Antibody changes at the surface of HypA

The target was HypA from Azospirillum, a maturation factor that helps deliver nickel to hydrogenases. The site was a face of its β-strands, mixing charged and hydrophobic side chains, together with a neighbouring helix and loops.

Target sequence: MHELSLCERLLDLLQEESRRHAFRRVTRIRLAVGQFACVDPDALRFAFDVVRRDTLADGAAVDIVQPPGLVWCDDCACEREVPSRLACCPTCGGQRLSPRGGDDLTLVELEVV

Starting antibody Fv: VH: EVQLVESGGGLVQPGGSLRLSCAASGFVLVYYSMHWVRQAPGKGLEWVASINGKDGTTSYADSVKGRFTISADTSKNTAYLQMNSLRAEDTAVYYCARSFGMEGYDGYGLLKWGQGTLVTVSS VL: DIQMTQSPSSLSASVGDRVTITCRASQSILSYLAWYQQKPGKAPKLLIYSATSLESGVPSRFSGSRSGTDFTLTISSLQPEDFATYYCQQGYSTPWTFGQGTKVEIK

A model of the two together, with the target as the first chain:
């Protein structure tokens, strides 16, 4: 499952960072699922609940958010925000949009002890 | 629990200096941008300075450029504001604040705030 | 610098009222707008991030909306604990800037 692989990579990152910065437990995590990522937030939460058992992230509060998609609009020659990958430019209605990120899972906030 | 504790405020004469400290717990300070925001008595909020914890990039309000220096010490999980050449208009409560999120999400706002430390610049 | 024009500067309202506060940016800031609540003697508290997103633990009676460079904070049914000063703030570019604040008082 794609979501399981993402969660496993996140936990590996958290384990590495815990050694670098000498924290032992994670108490809160906020994750962003980009509008252009092929990731279902509900499936992601389920996968994370499975893989985090008996890890430093077990018992942490988890918040998953979906920020607007950032695109370059060729017609406006500037960056715009869109609600989904199917949207048109909110200003000019153009369809020549190039993503500028928002295609992955990112760690937004991490609280530790 | 996340805490930000400011210290170093007090009474100082014009032209004097103070160093404010912001001790952080419950998160790793260098993952975020750290900010100082001040509020003069009875007035609104004014952003003063920020430091990006990852690369050390700093930014300042025009009103304090050349006089104030923001810094961070990763080993102490603490941010600082060195204030030099203080003026009466610098009198304010100074808040330390942490960005909403890490790189890419710091511009969404200031999520964690200290309770502030009062700086009074008066003869 | 990006200026944030907040209105009204104060208002009086009763418990149960619908309250609307507006903020206009002098240029595009995308969705990099936050709303804060501040009570006397206390630090500001983040209510809304990214123009429309409700921060964790903030009551659902608070909401944010955006139309271009015009931003609105709405309290759907004012409660006694909501009497405070509210600020908008842009985080799009430095220097970050706040609106002048809106004081919400008991009628």
């Amino acid at each position: 499952m794609h979501e399981l692989s993402l969660c496993e990579r996140l936990l590996d990152l958290l384990q590495e960072e815990s050694r670098r910065h000498a924290f032992r437990r994670v108490t809160r995590i906020r994750l962003a699922v980009g509008q252009f990522a092929c990731v279902d937030p509900d499936a992601l939460r389920f996968a994370f609940d499975v893989v985090r058992r008996d890890t430093l992230a077990d018992g942490a509060a988890v918040d998953i958010v979906q920020p607007p998609g950032l695109v370059w609009c060729d017609d406006c020659a500037c960056e715009r925000e869109v609600p989904s990958r199917l949207a048109c430019c909110p200003t000019c209605g153009g369809q020549r949009l190039s993503p500028r990120g928002g295609d992955d899972l990112t760690l937004v906030e991490l609280e530790v002890v | 629990e996340v805490q930000l504790v400011e210290s170093g405020g007090g009474l100082v004469q014009p032209g004097g200096s103070l160093r404010l400290s912001c001790a952080a717990s419950g998160f790793v300070l260098v993952y975020y941008s750290m900010h100082w925001v001040r509020q003069a008595p009875g007035k609104g909020l004014e952003w003063v300075a920020s430091i990006n914890g990852k690369d050390g990039t700093t930014s300042y309000a025009d009103s304090v450029k050349g006089r104030f220096t923001i810094s961070a010490d990763t080993s102490k999980n603490t941010a600082y504001l060195q204030m030099n050449s203080l003026r009466a208009e610098d009198t304010a409560v100074y808040y330390c604040a942490r960005s909403f999120g890490m790189e890419g999400y710091d511009g969404y706002g200031l999520l964690k705030w200290g309770q502030g430390t009062l700086v009074t610049v008066s003869s | 610098d990006i200026q944030m024009t907040q209105s009204p500067s104060s208002l009086s309202a009763s418990v149960g009222d619908r309250v609307t506060i507006t903020c206009r940016a002098s240029q595009s800031i995308l969705s990099y707008l936050a709303w804060y609540q501040q009570k006397p003697g206390k630090a500001p508290k983040l209510l809304i991030y990214s123009a429309t997103s409700l921060e964790s633990g903030v009551p659902s009676r608070f909401s944010g909306s955006r139309s271009g460079t015009d931003f609105t904070l709405t309290i759907s049914s004012l409660q006694p604990e909501d009497f405070a000063t509210y600020y908008c703030q842009q985080g799009y570019s430095t220097p970050w800037t706040f609106g002048q604040g809106t004081k919400v008082e008991i009628k």

All structures and binding effects here came from prediction rather than laboratory experiment. Numbering runs sequentially along each chain. Antibody residues and changes are marked heavy or light, and unmarked residues belong to the target.

1. The first candidate combined heavy F27A/M102F with light S50R. Heavy M102 lay along L107 to L110, making a backbone hydrogen bond to V108, while heavy F27 grazed L110 and V112 and light S50 grazed P68. The predicted hold on the target was much weaker than the starting design's. Heavy F102 rested only against T106, and the other new residues made glancing contacts. The rigid ring may have fitted the strand less well than flexible methionine.

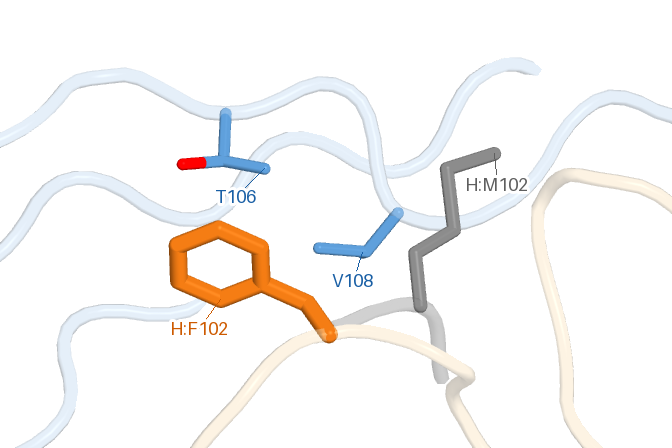
Heavy M102F near target T106 and V108, with the old binder overlaid on the new pose, the old side chain gray, the new one orange and target residues blue. Each close-up shows one of several predicted models, with close polar atoms joined by dashes; some don't hold up in repeat predictions, and the text doesn't count them.

2. Next came heavy G26W/G101W with light S31R. Heavy G26 made a backbone hydrogen bond to V112, heavy G101 brushed V108, and light S31 hydrogen-bonded to E81 through both backbone and side chain. The computed verdict was sharply reduced binding. Both tryptophans found contacts and light R31 formed a salt bridge with E81, but the pose shifted and heavy F100 left V108. The added bulk probably displaced the antibody.

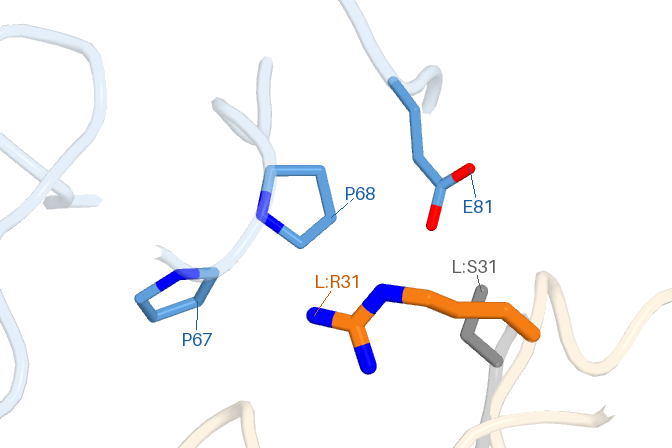
Light S31R with target P67, P68 and E81.

3. Heavy Y31Q/F100W/Y105I replaced aromatic residues. Heavy Y31 hydrogen-bonded to E17 and leaned on H21, heavy F100 covered R30 and V108, and heavy Y105 touched A32 and V108 and hydrogen-bonded to T106. The predicted result was a loss of binding. Heavy W100 added a hydrogen bond to E109, but heavy Q31 scarcely reached E17 and heavy I105 kept only V108. Losing the tyrosines' rings and hydroxyls plausibly outweighed the gain.

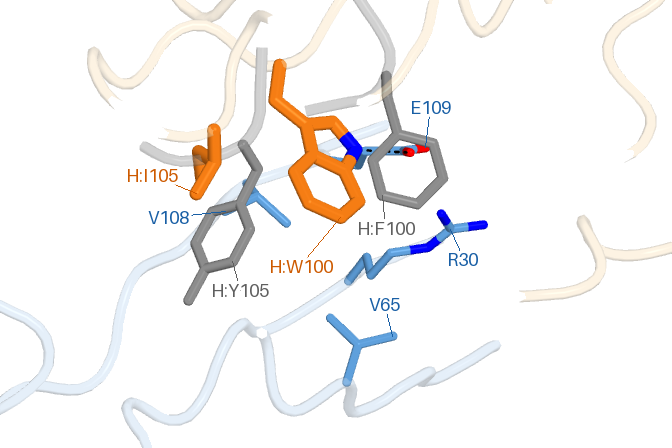
Heavy F100W/Y105I with target R30, V108 and E109, the old binder overlaid on the new pose.

4. Heavy F27A was paired with light S31F, replacing a marginal contact with L110 and V112 and the serine's hydrogen bonds to E81. The modelled grip was weaker. Light F31 lay against P68, L70 and E81 without those bonds, and heavy A27 only skimmed V112. Extra hydrophobic contact may have been a poor exchange for polar bonds to a carboxylate.

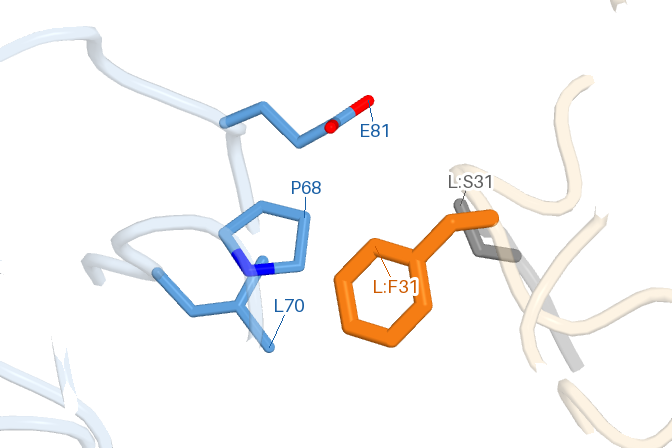
Light S31F with target P68, L70 and E81.

5. This candidate carried heavy V28L and light S50K. Heavy V28 sat against H21 and F23, and light S50 lay at the edge of P68. The verdict was improved predicted binding, and it became the best design so far. Heavy L28 touched H21 and V112, heavy Y31 gained F23, and light K50 formed a salt bridge with E81, although heavy G26 lost its backbone bond. Longer reach and charge pairing may both have helped. Arginine at light 50 had made no such bridge in candidate 1, so positive charge alone did not guarantee one.

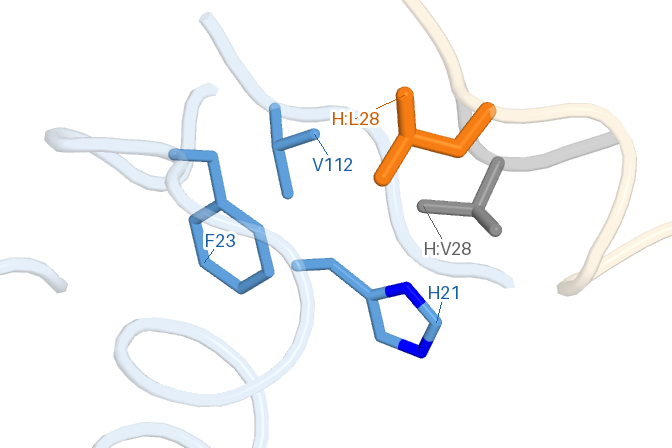
Heavy V28L with target H21, F23 and V112.

6. Heavy Y32S and light S56A were made on that new background. Heavy Y32 lay across E109 and L110, hydrogen-bonding to the glutamate and the leucine's backbone, whereas light S56 merely brushed R28. The expected result was a large loss of binding. Heavy S32 made no lasting contact, and light A56 still brushed R28. Serine was probably too short to bring its hydroxyl to the strand.

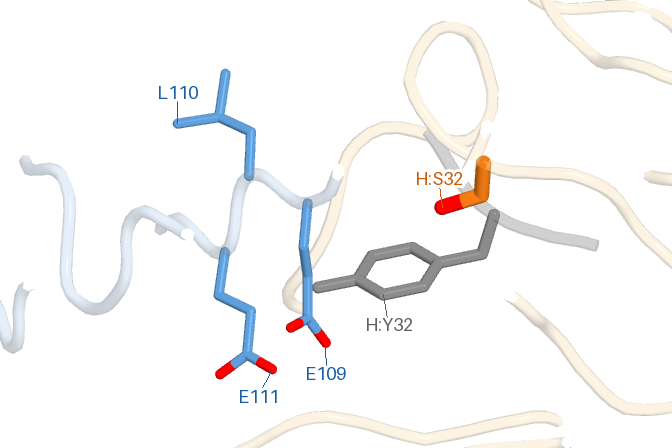
Heavy Y32S with target E109, L110 and E111.

7. Heavy Y31K was combined with light Y32N/E55D. Heavy Y31 hydrogen-bonded to E17 and contacted F23 and L110, light Y32 grazed E81, and light E55 made a salt bridge with R30. The predicted hold was far weaker. Light D55 kept its bridge, and light N32 lost contact. Heavy K31 paired with E17 but gave up F23 and L110 and approached the positive R20, which suggests a poor setting for lysine.

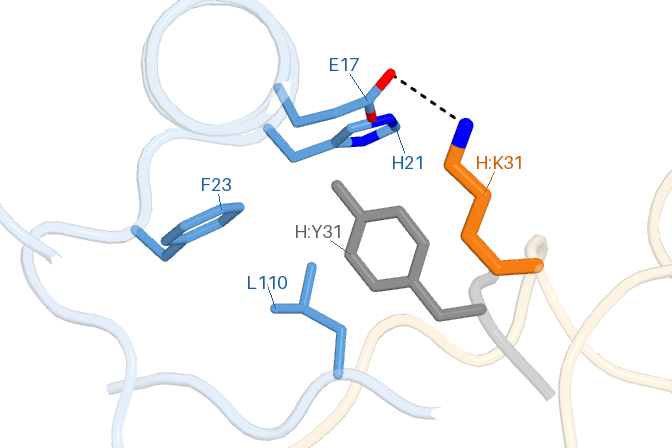
Heavy Y31K with target E17, H21, F23 and L110.

8. Heavy F100M and light Y92F altered a ring spanning R30, V108 and E109 and a tyrosine hydrogen-bonded to E79. The computed verdict was greatly reduced binding. Heavy M100 retained only R30, light F92 lost the target, and heavy Y32 lost its bond to E109. The flat ring at heavy 100 may have supported neighbouring contacts, though the missing light-chain hydroxyl could also have mattered.

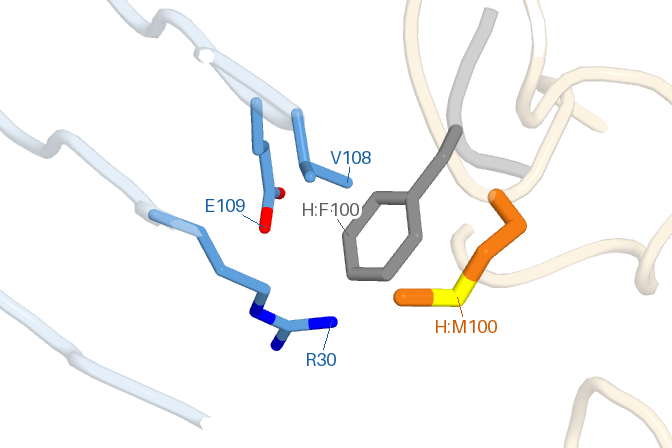
Heavy F100M with target R30, V108 and E109.

9. Heavy F100H/L111A came with light S31R. Heavy F100 covered R30, V108 and E109, heavy L111 grazed R30 and E109, and light S31 bonded to E81. A severe loss of binding was predicted. The antibody could not be placed reliably, so there were no contacts to explain the result. Histidine may have been too polar to cover V108.

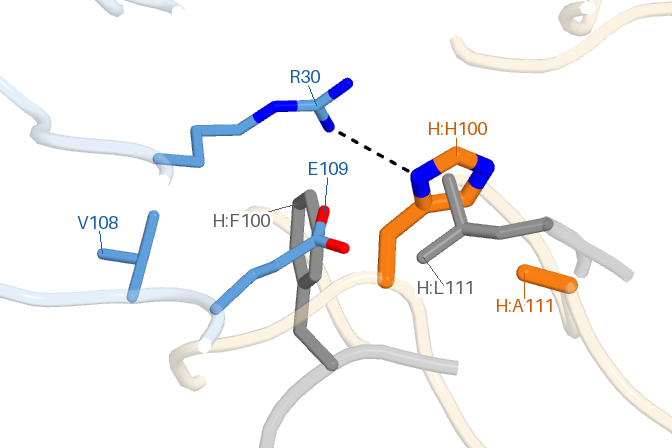
Heavy F100H/L111A with target R30, V108 and E109.

10. The next changes were heavy Y31F/T57S and light L30S. Heavy Y31 bonded to E17 beside F23 and L110, heavy T57 made no lasting contact, and light L30 lay along E79 to E81. The modelled hold was much weaker. Heavy F31 touched L107 and L110 but not E17, both new serines were out of contact, and light S31 lost its backbone bond to E81. The tyrosine hydroxyl and the leucine's bulk may each have helped seat their loops.

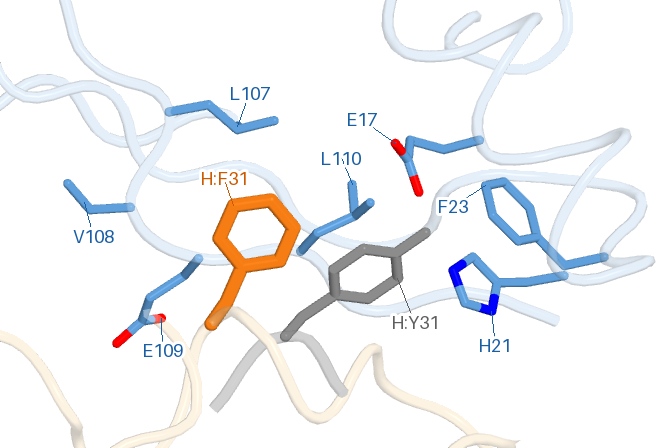
Heavy Y31F with target E17, F23, L107 and L110.

11. Heavy V30I was joined by light S53N/S56T. Heavy V30 rested on H21, while light S53 and light S56 brushed V65 and R28 respectively. The verdict was better predicted binding, making this the best design so far. Heavy I30 and light N53 kept similar contacts, and light T56 gained a hydrogen bond to R28. That bond was the likeliest contributor, perhaps because branching steadied the hydroxyl, but the change was not tested alone.

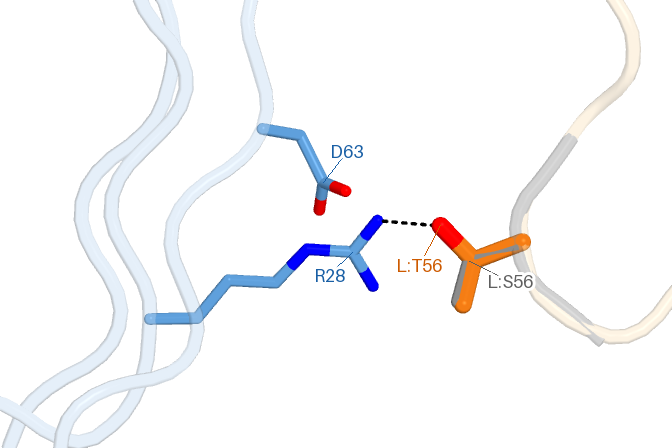
Light S56T with target R28 and D63.

12. Light Y49D/N53G was built on candidate 11. Light Y49, a framework residue, hydrogen-bonded to R30 and lay against V65, which light N53 grazed. The expected result was a heavy loss of binding. Neither replacement held the target, and the links from light E55 to R30 and light T56 to R28 disappeared. Aspartate offered a complementary charge but probably lacked the tyrosine's reach and packing surface.

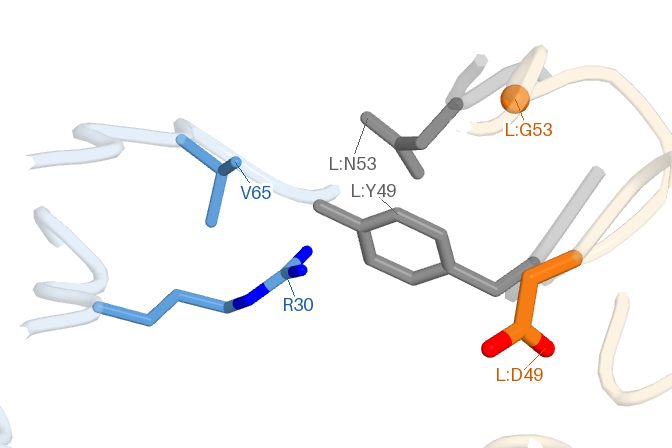
Light Y49D/N53G with target R30 and V65.

13. Heavy F27Y/Y32R/F100L changed the rings lying respectively against E111, against E109 and L110, and across R30, V108 and E109. The predicted grip was far weaker. No trustworthy pose emerged, leaving the cause uncertain, although earlier candidates replacing heavy Y32 or heavy F100 had also fared poorly.

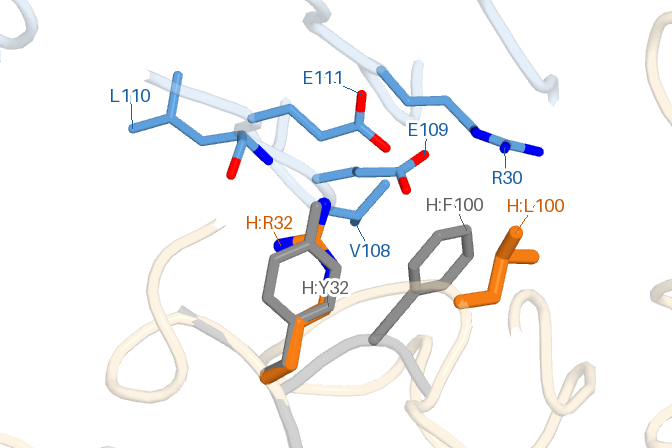
Heavy Y32R/F100L with target R30, V108, E109 and L110, the variant overlaid on the earlier design's pose.

14. Heavy Y108L accompanied light S31K/Y92K. Heavy Y108 skimmed P67, light Y92 skimmed E79, and light S31 hydrogen-bonded to E81. The computed verdict was much poorer binding. The pose shifted, and none of the new residues kept steady contact despite the target's glutamates. As with arginine and phenylalanine, a larger residue at light 31 seemed unable to reproduce serine's close fit.

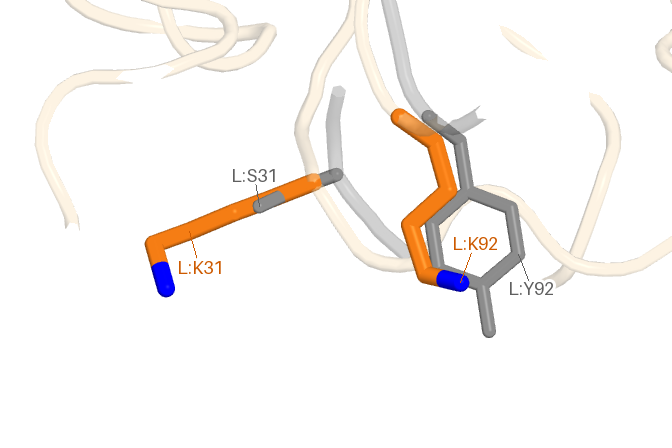
Light S31K/Y92K, with the old binder overlaid on the new pose and no target residue near enough to draw.

15. Heavy L28E/Y32S/Y105G replaced the leucine against V112, the tyrosine bonded to E109 and L110, and the tyrosine covering A32, T106 and V108. The predicted result was a large loss of binding. Heavy E28 still touched V112, but heavy S32 and heavy G105 made no lasting contact, the pose moved, and heavy R98 lost its salt bridge with E109. Removing the rings probably left the strand with too little support.

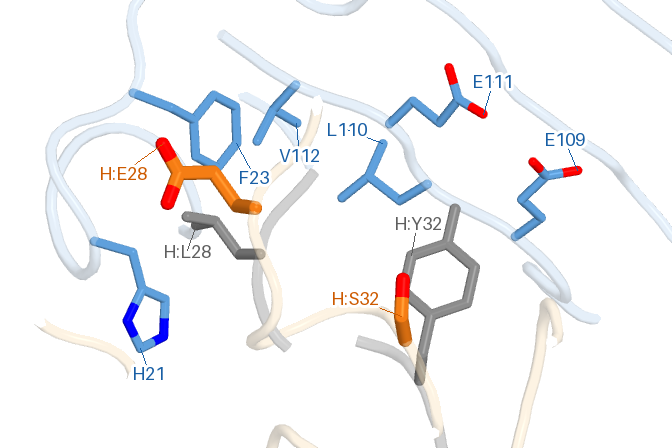
Heavy L28E/Y32S with target H21, E109, L110 and V112.

Candidate 11 was the best overall, with a confidently modelled interface and better predicted binding than the start. It carried heavy V28L/V30I and light S50K/S53N/S56T.

Final antibody Fv: VH: EVQLVESGGGLVQPGGSLRLSCAASGFLLIYYSMHWVRQAPGKGLEWVASINGKDGTTSYADSVKGRFTISADTSKNTAYLQMNSLRAEDTAVYYCARSFGMEGYDGYGLLKWGQGTLVTVSS VL: DIQMTQSPSSLSASVGDRVTITCRASQSILSYLAWYQQKPGKAPKLLIYKATNLETGVPSRFSGSRSGTDFTLTISSLQPEDFATYYCQQGYSTPWTFGQGTKVEIK

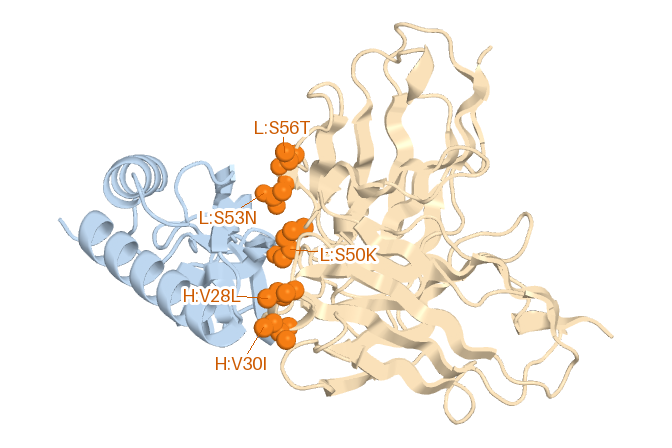
The whole final complex, with the target pale blue, the binder pale orange and side chains that differ from the start as orange spheres.

The predictions favored aromatic cover over the target strand from T106 to V112, supplied by tyrosines at heavy 32 and 105 and phenylalanine at heavy 100, with methionine at heavy 102 and heavy R98 pairing with E109 and E111. Near the helix, they favored heavy Y31 bonded to E17 and aliphatic residues at heavy 28 and 30 against V112 and H21. Target E81 suited a small serine at light 31, leucine at light 30, and positive partners in light K50 and light R66. Target R30 suited light Y49 and light E55, and R28 suited threonine at light 56.

Because changes came in groups, these individual preferences remain inferences. The predictions favored modest extensions at the rim and argued against replacing the central aromatics, enlarging light S31, crowding heavy-chain glycine positions with tryptophan, or trading a well-fitted side chain for charge alone.